Client: The target is a carboxymuconolactone decarboxylase family protein from an unclassified Bordetella, and the binder is a 94-residue minibinder.

Target sequence, possibly a single domain: MNRGNSQPVLEAMRSEFPFLADATEAYALGDVWGRTVLDDRTRQIAAVAAFAAMGETGMMSVHAGYALNIGVPAEELKEAIYLVTVTSGFPPAIAASQALSKVIAQHAVTPGGKQK

Starting binder: SARIAIRLLENPRSRGPIAFQVAYQNPELATGGPVDLEDLIEAVAEAIADRYPDRVDEADARRGAAELLRRDPELVRTVQRVIANAGPLLEYLQ

Predicted starting complex, target first:
């Protein structure tokens, strides 16, 4: 409960899946998400498309919310969803469109992605 | 020493864990919005000391983070970006 505590879910993962926890922080966040060849908006649009194509609408939604928070227009996220029709077919694209619609609505009410 | 904190911030593999800790302890810094440099230095120093307590204490972490971040605005932008990108990861883990 004090400021010295680590994130509880990550701590649980460290106990049972230590390689995965380390790779999440050091590799995914540090090495990959910290790369600068793509700017933040381009990287988030790519992530939205990738998770949408996988059918991972939960992860797609998290990244879409962040993209909106840093100024990516909703229209550009919709274009990423349209590409999913080509790569993965209409069922995952339709599911992604429904999830994105909710994210856009939530962003209009709570800009900046505040956490409580 | 302060040099340890500088090396930790310069290395992407330790910058990730530091950024995640910053975002967890200071969610307002992980929104992608503007961040005051002195607020960033304070948050980073606390996170380094909490994440690497066997390598550096908070006073040394603050001295190293201040020295590095005050002189390197490109690194400041990179650190802020990585902290902001930890926000989605925190959301996903919950």
């Amino acid at each position: 409960m004090n400021r010295g505590n680590s994130q509880p879910v990550l701590e649980a993962m460290r106990s049972e899946f230590p390689f995965l926890a380390d790779a999440t922080e050091a590799y995914a966040l540090g090495d990959v998400w910290g790369r600068t060849v793509l700017d933040d908006r381009t990287r988030q649009i790519a992530a939205v498309a990738a998770f949408a194509a996988m059918g991972e609408t939960g992860m797609m939604s998290v990244h879409a919310g962040y993209a909106l928070n840093i100024g990516v227009p909703a229209e550009e996220l919709k274009e990423a969803i349209y590409l999913v029709t080509v790569t993965s077919g209409f069922p995952p694209a339709i599911a992604a469109s429904q999830a994105l619609s909710k994210v856009i609505a939530q962003h209009a009410v709570t800009p900046g992605g505040k956490q409580k | 020493s302060a040099r340890i904190a500088i090396r930790l911030l310069e290395n992407p593999r330790s910058r990730g864990p530091i950024a995640f800790q910053v975002a967890y302890q200071n969610p307002e810094l992980a929104t992608g919005g503007p961040v005051d440099l002195e607020d960033l230095i304070e948050a980073v120093a606390e996170a380094i000391a909490d994440r690497y307590p066997d390598r550096v204490d908070e006073a040394d972490a603050r001295r190293g983070a201040a020295e590095l971040l005050r002189r390197d605005p490109e690194l400041v932008r990179t650190v802020q970006r990585v902290i902001a990108n930890a926000g989605p990861l925190l959301e996903y883990l919950q």

Where do they meet?

Consultant: The target's site spans its flexible-looking N-terminal stretch, a helical region around Glu25, Leu29 and Asp31, and another around Met59, Val62 and Tyr66. The binder faces it mainly with helices 2 and 5. All structures and binding effects here are inferred by computation, not observed. Each mutant is built on, and compared with, the reference: the best design so far.

Client: Binder Glu46, in helix 3, forms a salt bridge with target Arg3. Would you expect E46M to loosen the binder's hold?

Consultant: No, the predicted hold is about the same. Methionine still packs against Arg3 but cannot pair with its charge, so that bridge probably contributes little. The reference stays.

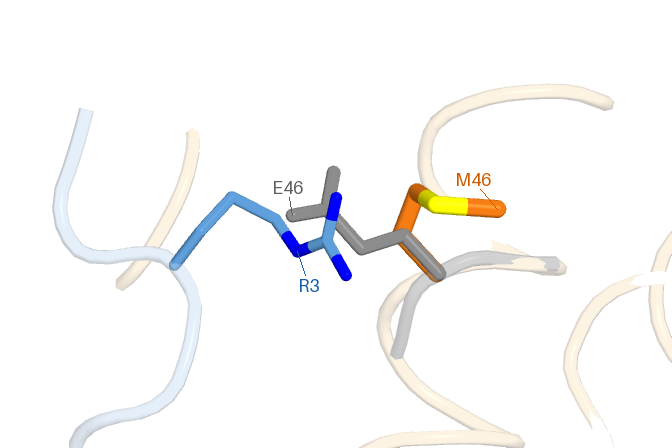
E46M beside target Arg3, with the old side chain gray, the new one orange and target residues blue. In every panel, a dashed line is a polar contact in that particular model; some don't hold up in repeat predictions, and the text doesn't count them.

Client: Binder Leu93, in helix 5, rests on target Val9. True or false: L93I strengthens predicted binding.

Consultant: False; it is essentially unchanged. Isoleucine touches target Val9 and Leu10, and either hydrophobic shape seems to serve. We keep leucine.

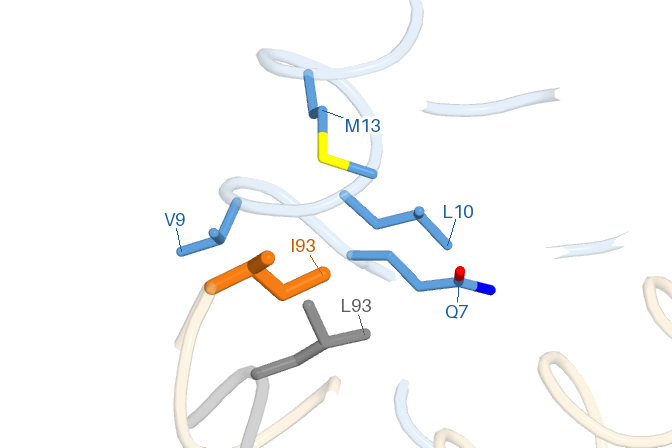
L93I with target Gln7, Val9, Leu10 and Met13.

Client: Binder Pro12, in helix 2, lies against target Asp31. Would swapping the reference for P12K improve our hit?

Consultant: No, it is a predicted setback. Lysine beside aspartate sounds attractive, but the mutant cannot be placed reliably on the target. Proline's rigidity may help shape this end of the helix, though there are no dependable contacts to judge by.

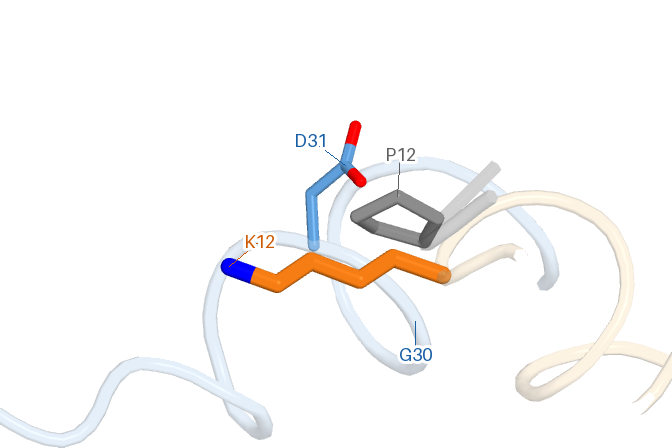
P12K with target Gly30 and Asp31.

Client: Binder Pro27, in a loop, has no lasting target contact, while Tyr92, in helix 5, packs against target Met59. Tell me plainly whether P27L+Y92I helps or harms.

Consultant: It harms predicted binding badly, and no trustworthy arrangement of the complex emerges. Losing the loop's stiffness or the aromatic ring could be responsible; the pair cannot tell us which.

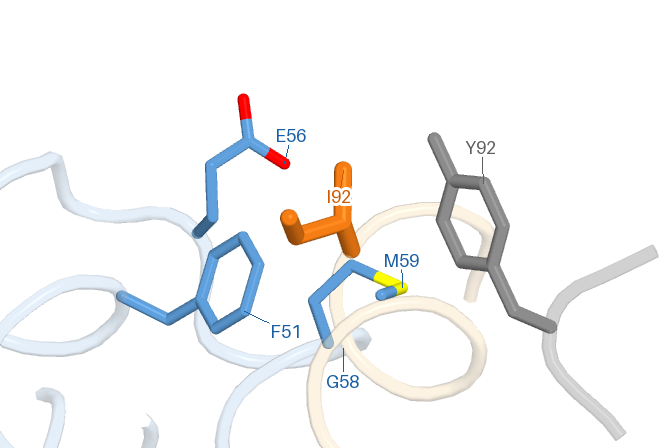
Y92I, laid onto the reference's pose, with target Phe51, Glu56, Gly58 and Met59.

Client: Binder Arg51, in helix 3, bridges to target Glu25 but sits near the like charge of target Arg14. Does R51Q leave binding unchanged?

Consultant: Yes, the prediction hardly moves. Glutamine only grazes those residues, so losing an attraction and a repulsion together may cancel out. Arginine stays.

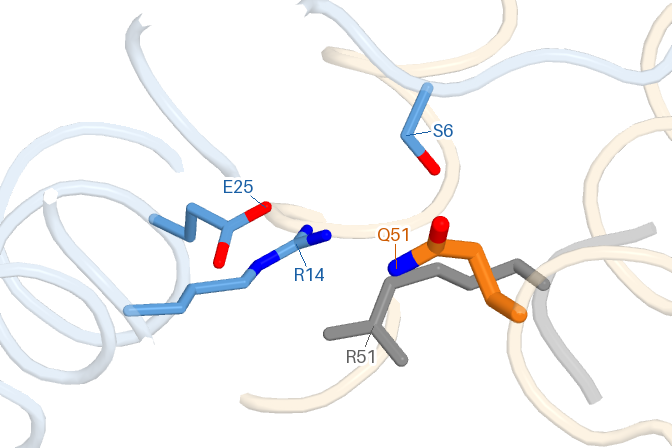
R51Q with target Ser6, Arg14 and Glu25.

Client: Binder Pro17, in helix 2, packs against target Glu25 and Ala26. Would you expect P17R to loosen the hold?

Consultant: No, it is predicted to tighten it greatly, and this mutant becomes the reference. Arginine keeps the Ala26 contact and reaches target Asp22 for a salt bridge. A long, positive side chain likely suits this acidic patch, and removing proline may also steady the helix. Elsewhere, binder Arg81 gains hydrogen bonds to the target backbone at Gly34 and Arg35.

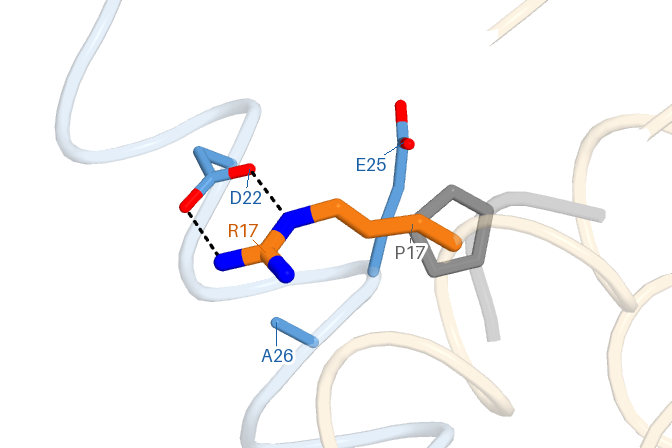
P17R with target Asp22, Glu25 and Ala26.

Client: Binder Tyr24, in helix 2, lies along the target's N-terminal stretch, from Met1 to Leu10, and binder Val82, in helix 5, touches target Leu29. True or false: Y24F+V82L strengthens binding.

Consultant: False; computed binding is about level. Phenylalanine retains only target Gln7, while leucine reaches target Trp33 as well as Leu29. Gains and losses may balance, and neither substitution is kept.

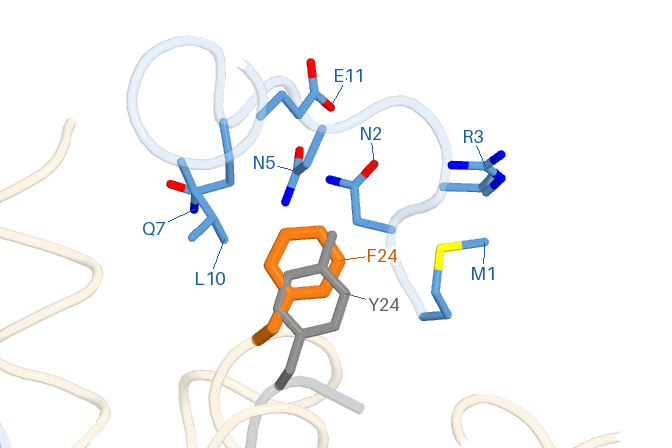
Y24F with target residues including Met1, Arg3, Gln7 and Leu10.

Client: Binder Gln94, the terminal residue, brushes target Ser6, Gln7 and Val9. Would switching to Q94N improve our hit?

Consultant: No, the predicted change is lateral. The shorter amide skims much the same surface, suggesting that this position carries little load.

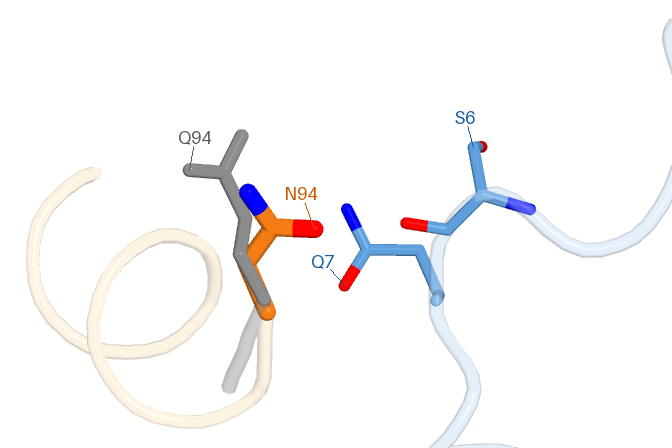
Q94N with target Ser6 and Gln7.

Client: Binder Arg17 pairs with target Asp22, and binder Glu91, in helix 5, packs against target Val62. Plainly, does R17Q+E91D help or harm?

Consultant: It harms, with a large predicted loss. Glutamine touches target Glu25 but makes no salt bridge, and the shorter aspartate scarcely reaches Val62. I suspect the missing positive charge, given P17R, but both substitutions could contribute.

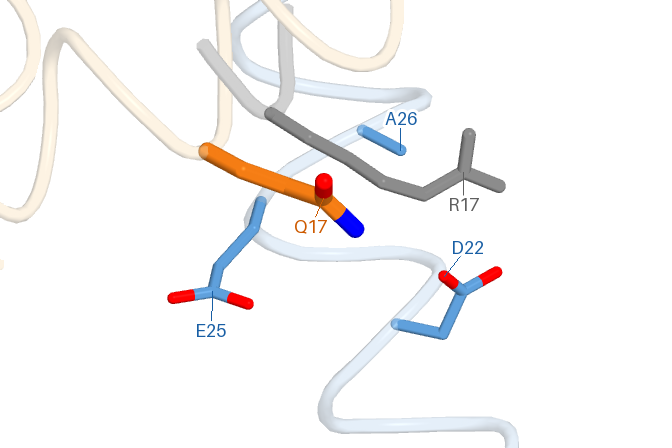
R17Q with target Asp22, Glu25 and Ala26.

Client: Binder Ala86, in helix 5, sits against target Leu29. Does A86W leave binding unchanged?

Consultant: No, predicted binding goes down. Tryptophan spreads over target Thr24, Glu25 and Leu29, but binder Phe20 loses Leu29, and binder Leu89 loses Thr24. The large ring probably crowds its neighbours, so touching more need not mean fitting better.

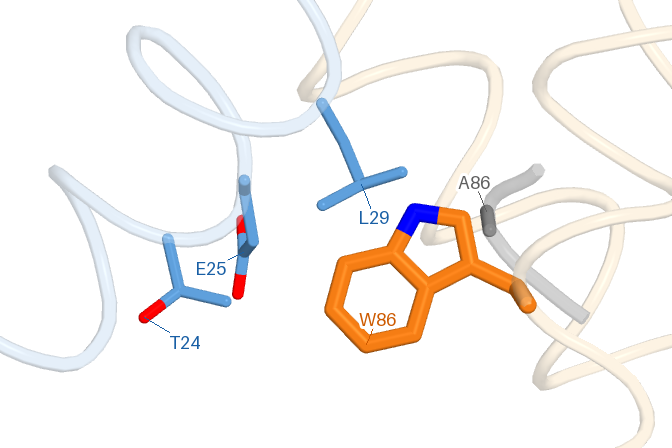
A86W with target Thr24, Glu25 and Leu29.

Client: Binder Ala84, also in helix 5, touches target Tyr66, and Ala86 touches target Leu29. Would you expect A84K+A86V to loosen the hold?

Consultant: No, the modelled hold is much the same. Lysine still packs against Tyr66 and valine against Leu29. Position 86 apparently accepts modest growth, at least in this pairing. Both alanines stay.

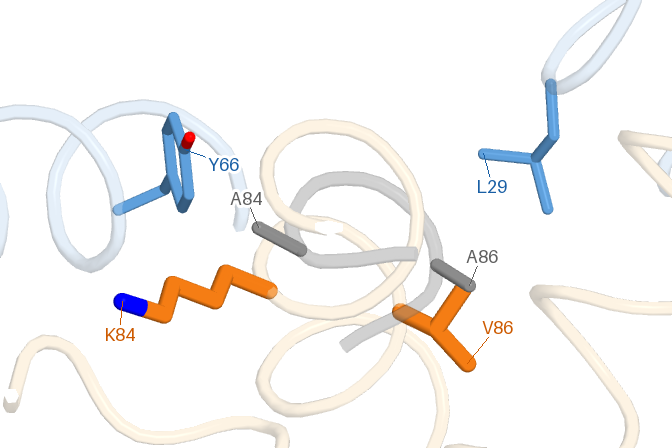
A84K+A86V with target Leu29 and Tyr66.

Client: Binder Gln25, in helix 2, leans on target Arg3. True or false: Q25R strengthens binding.

Consultant: False; the prediction is essentially unchanged. Arginine finds no steady partner, perhaps avoiding the like charge of Arg3, and the original contact seems dispensable.

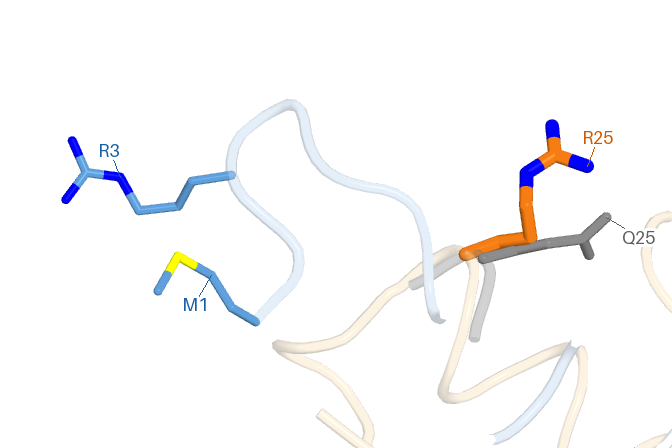
Q25R with target Met1 and Arg3.

Client: Binder Arg17 bridges to target Asp22, while Gln21, a helical turn along, just grazes target Met1. Would adopting R17Q+Q21R improve our hit?

Consultant: No, it is a major predicted setback. Glutamine keeps target Ala26 but loses the bridge, and the new arginine lands near target Arg14, where repulsion is likely. Both mutants containing R17Q fare far worse, which points toward Arg17, although neither isolates it.

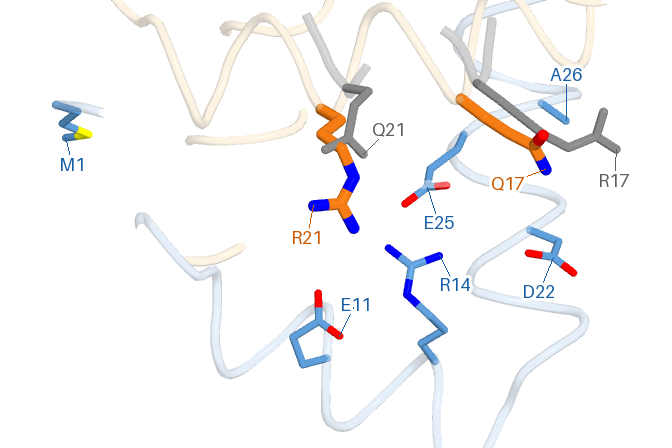
R17Q+Q21R with target residues including Arg14, Asp22, Glu25 and Ala26.

Client: Binder Gly16, in helix 2, lightly touches target Glu25, Leu29 and Gly30. Tell me plainly whether G16N helps or harms.

Consultant: It harms predicted binding severely, leaving no reliable placement for the binder. Glycine may let the helices approach closely, with no room for asparagine, though that is an inference from the reference's structure.

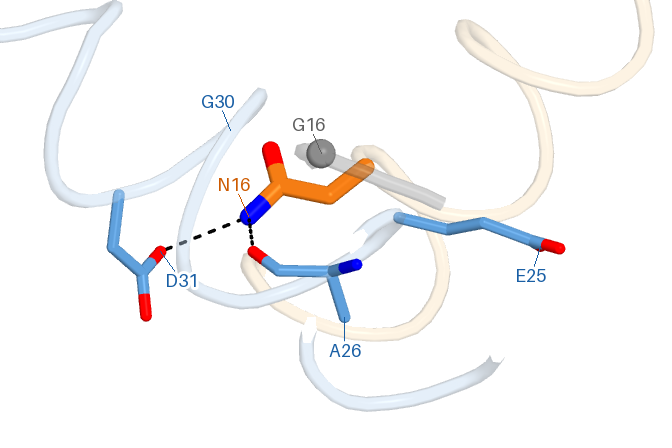
G16N with target Glu25, Ala26, Gly30 and Asp31.

Client: Binder Tyr24 covers the target's N-terminal stretch, and binder Tyr92 packs against target Gly58 and Met59. Does Y24D+Y92H leave binding unchanged?

Consultant: No, computed binding falls. Aspartate makes only glancing contacts, and histidine keeps Met59 but loses Gly58. Smaller, more polar side chains probably cover these surfaces less well, but I cannot divide the blame.

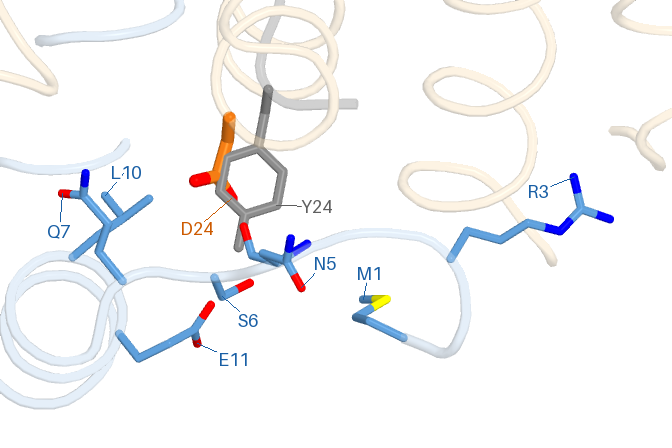
Y24D with target residues including Asn5, Ser6, Gln7 and Leu10.

Client: Binder Pro88, within helix 5, packs against target Val62 and Tyr66. Would you expect P88A to loosen the hold?

Consultant: No, the predicted hold tightens, and this mutant becomes the reference. Alanine only brushes target Val62 and His63, while binder Thr78 gains contact with target Gly34. The local contacts don't explain the gain. Alanine restores a backbone hydrogen-bond donor that proline lacks, so a more regular helix is plausible.

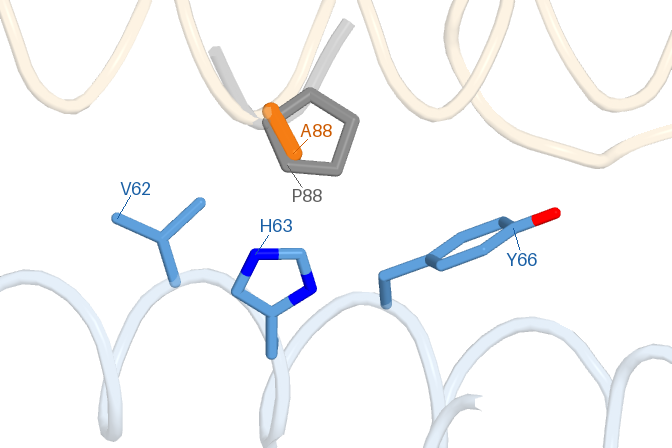
P88A with target Val62, His63 and Tyr66.

Client: Binder Leu90, in helix 5, makes faint contact with target Gln7 and Leu10. True or false: L90R strengthens binding.

Consultant: False; binding is predicted to weaken. Arginine just skims target Asn5 and Gln7. Such light contacts explain little; leucine may instead support the binder's own packing.

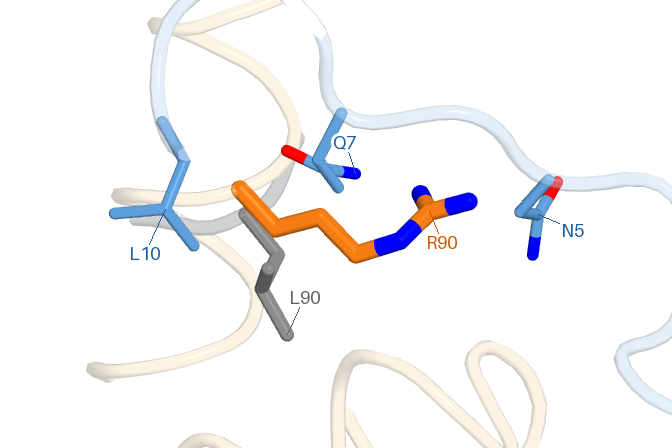
L90R with target Asn5, Gln7 and Leu10.

Client: Binder Tyr92 now packs against target Gly58, Met59 and Val62, and binder Leu93 against target Val9 and Leu10. Would trading the reference for Y92F+L93Q improve our hit?

Consultant: No, it is a predicted step back. Phenylalanine loses Met59, and glutamine makes no lasting contact. Since isoleucine is tolerated at 93, losing hydrophobic character there is a reasonable suspect, but the missing tyrosine hydroxyl could matter too.

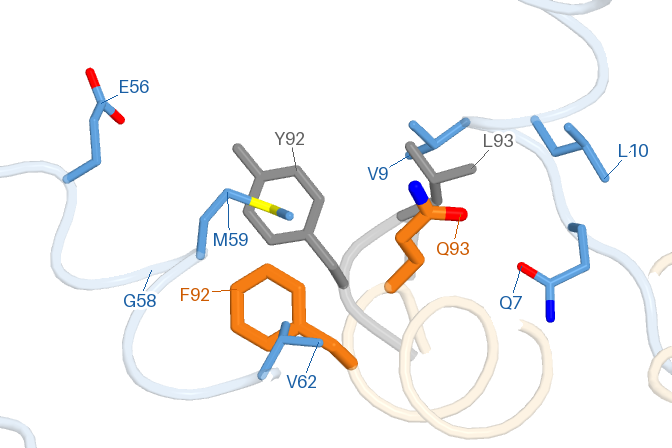
Y92F+L93Q with target residues including Val9, Leu10, Gly58, Met59 and Val62.

Client: Binder Gln25 now rests on target Met1, and binder Gly33, in a loop, has no steady target contact. Plainly, does Q25T+G33L help or harm?

Consultant: It helps predicted binding, and becomes the reference. Threonine merely grazes target Asn2, while leucine packs against target Asn69 and Gly112. Binder Asn85 gains target Tyr66 but loses its hydrogen bond to target Gln44. Leucine's added surface is an appealing explanation, though neither substitution is tested alone.

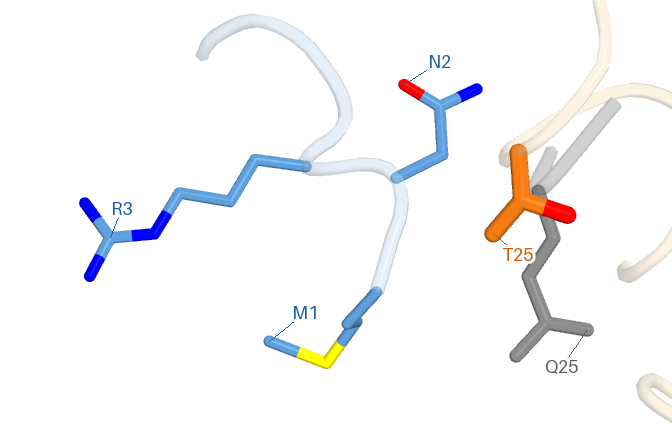
Q25T with target Met1, Asn2 and Arg3.

Client: Which design comes out best overall?

Consultant: That one, carrying P17R+Q25T+G33L+P88A. It is predicted to bind far better than the starting binder, and its modelled interface is confident.

Final binder: SARIAIRLLENPRSRGRIAFQVAYTNPELATGLPVDLEDLIEAVAEAIADRYPDRVDEADARRGAAELLRRDPELVRTVQRVIANAGALLEYLQ

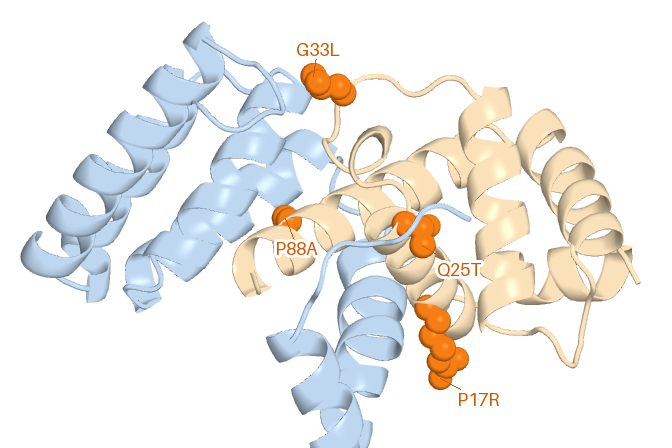
The whole final complex, with the target pale blue, the binder pale orange and side chains that differ from the start as orange spheres.

Client: So what does this target want from a binder?

Consultant: The predictions favor positive charge facing its acidic helical patch. Binder Arg17 with target Asp22 has the strongest support, alongside Arg13 with target Asp31, which is never varied. They also favor keeping glycine at binder position 16 and proline at 12.

Around that, they favor well-fitted hydrophobic packing. Binder Phe20, Val82 and a small residue at 86 gather around target Leu29. An aromatic at binder position 24 meets target Gln7 and Leu10, leucine or isoleucine at 93 meets target Val9, and binder Tyr92 covers target Gly58, Met59 and Val62, though the evidence for 24 and 92 comes from paired substitutions. Binder Arg81 adds hydrogen bonds to the target's backbone from Trp33 to Arg35. Alanine is preferred to proline at 88, and Leu33, together with Thr25, is favored as the interface extends toward target Asn69.

The predictions argue against tryptophan at binder position 86 and arginine at 90, and, less directly, against losing the charge at 17, adding positive charge near target Arg14, or putting polar residues in place of those hydrophobic contacts.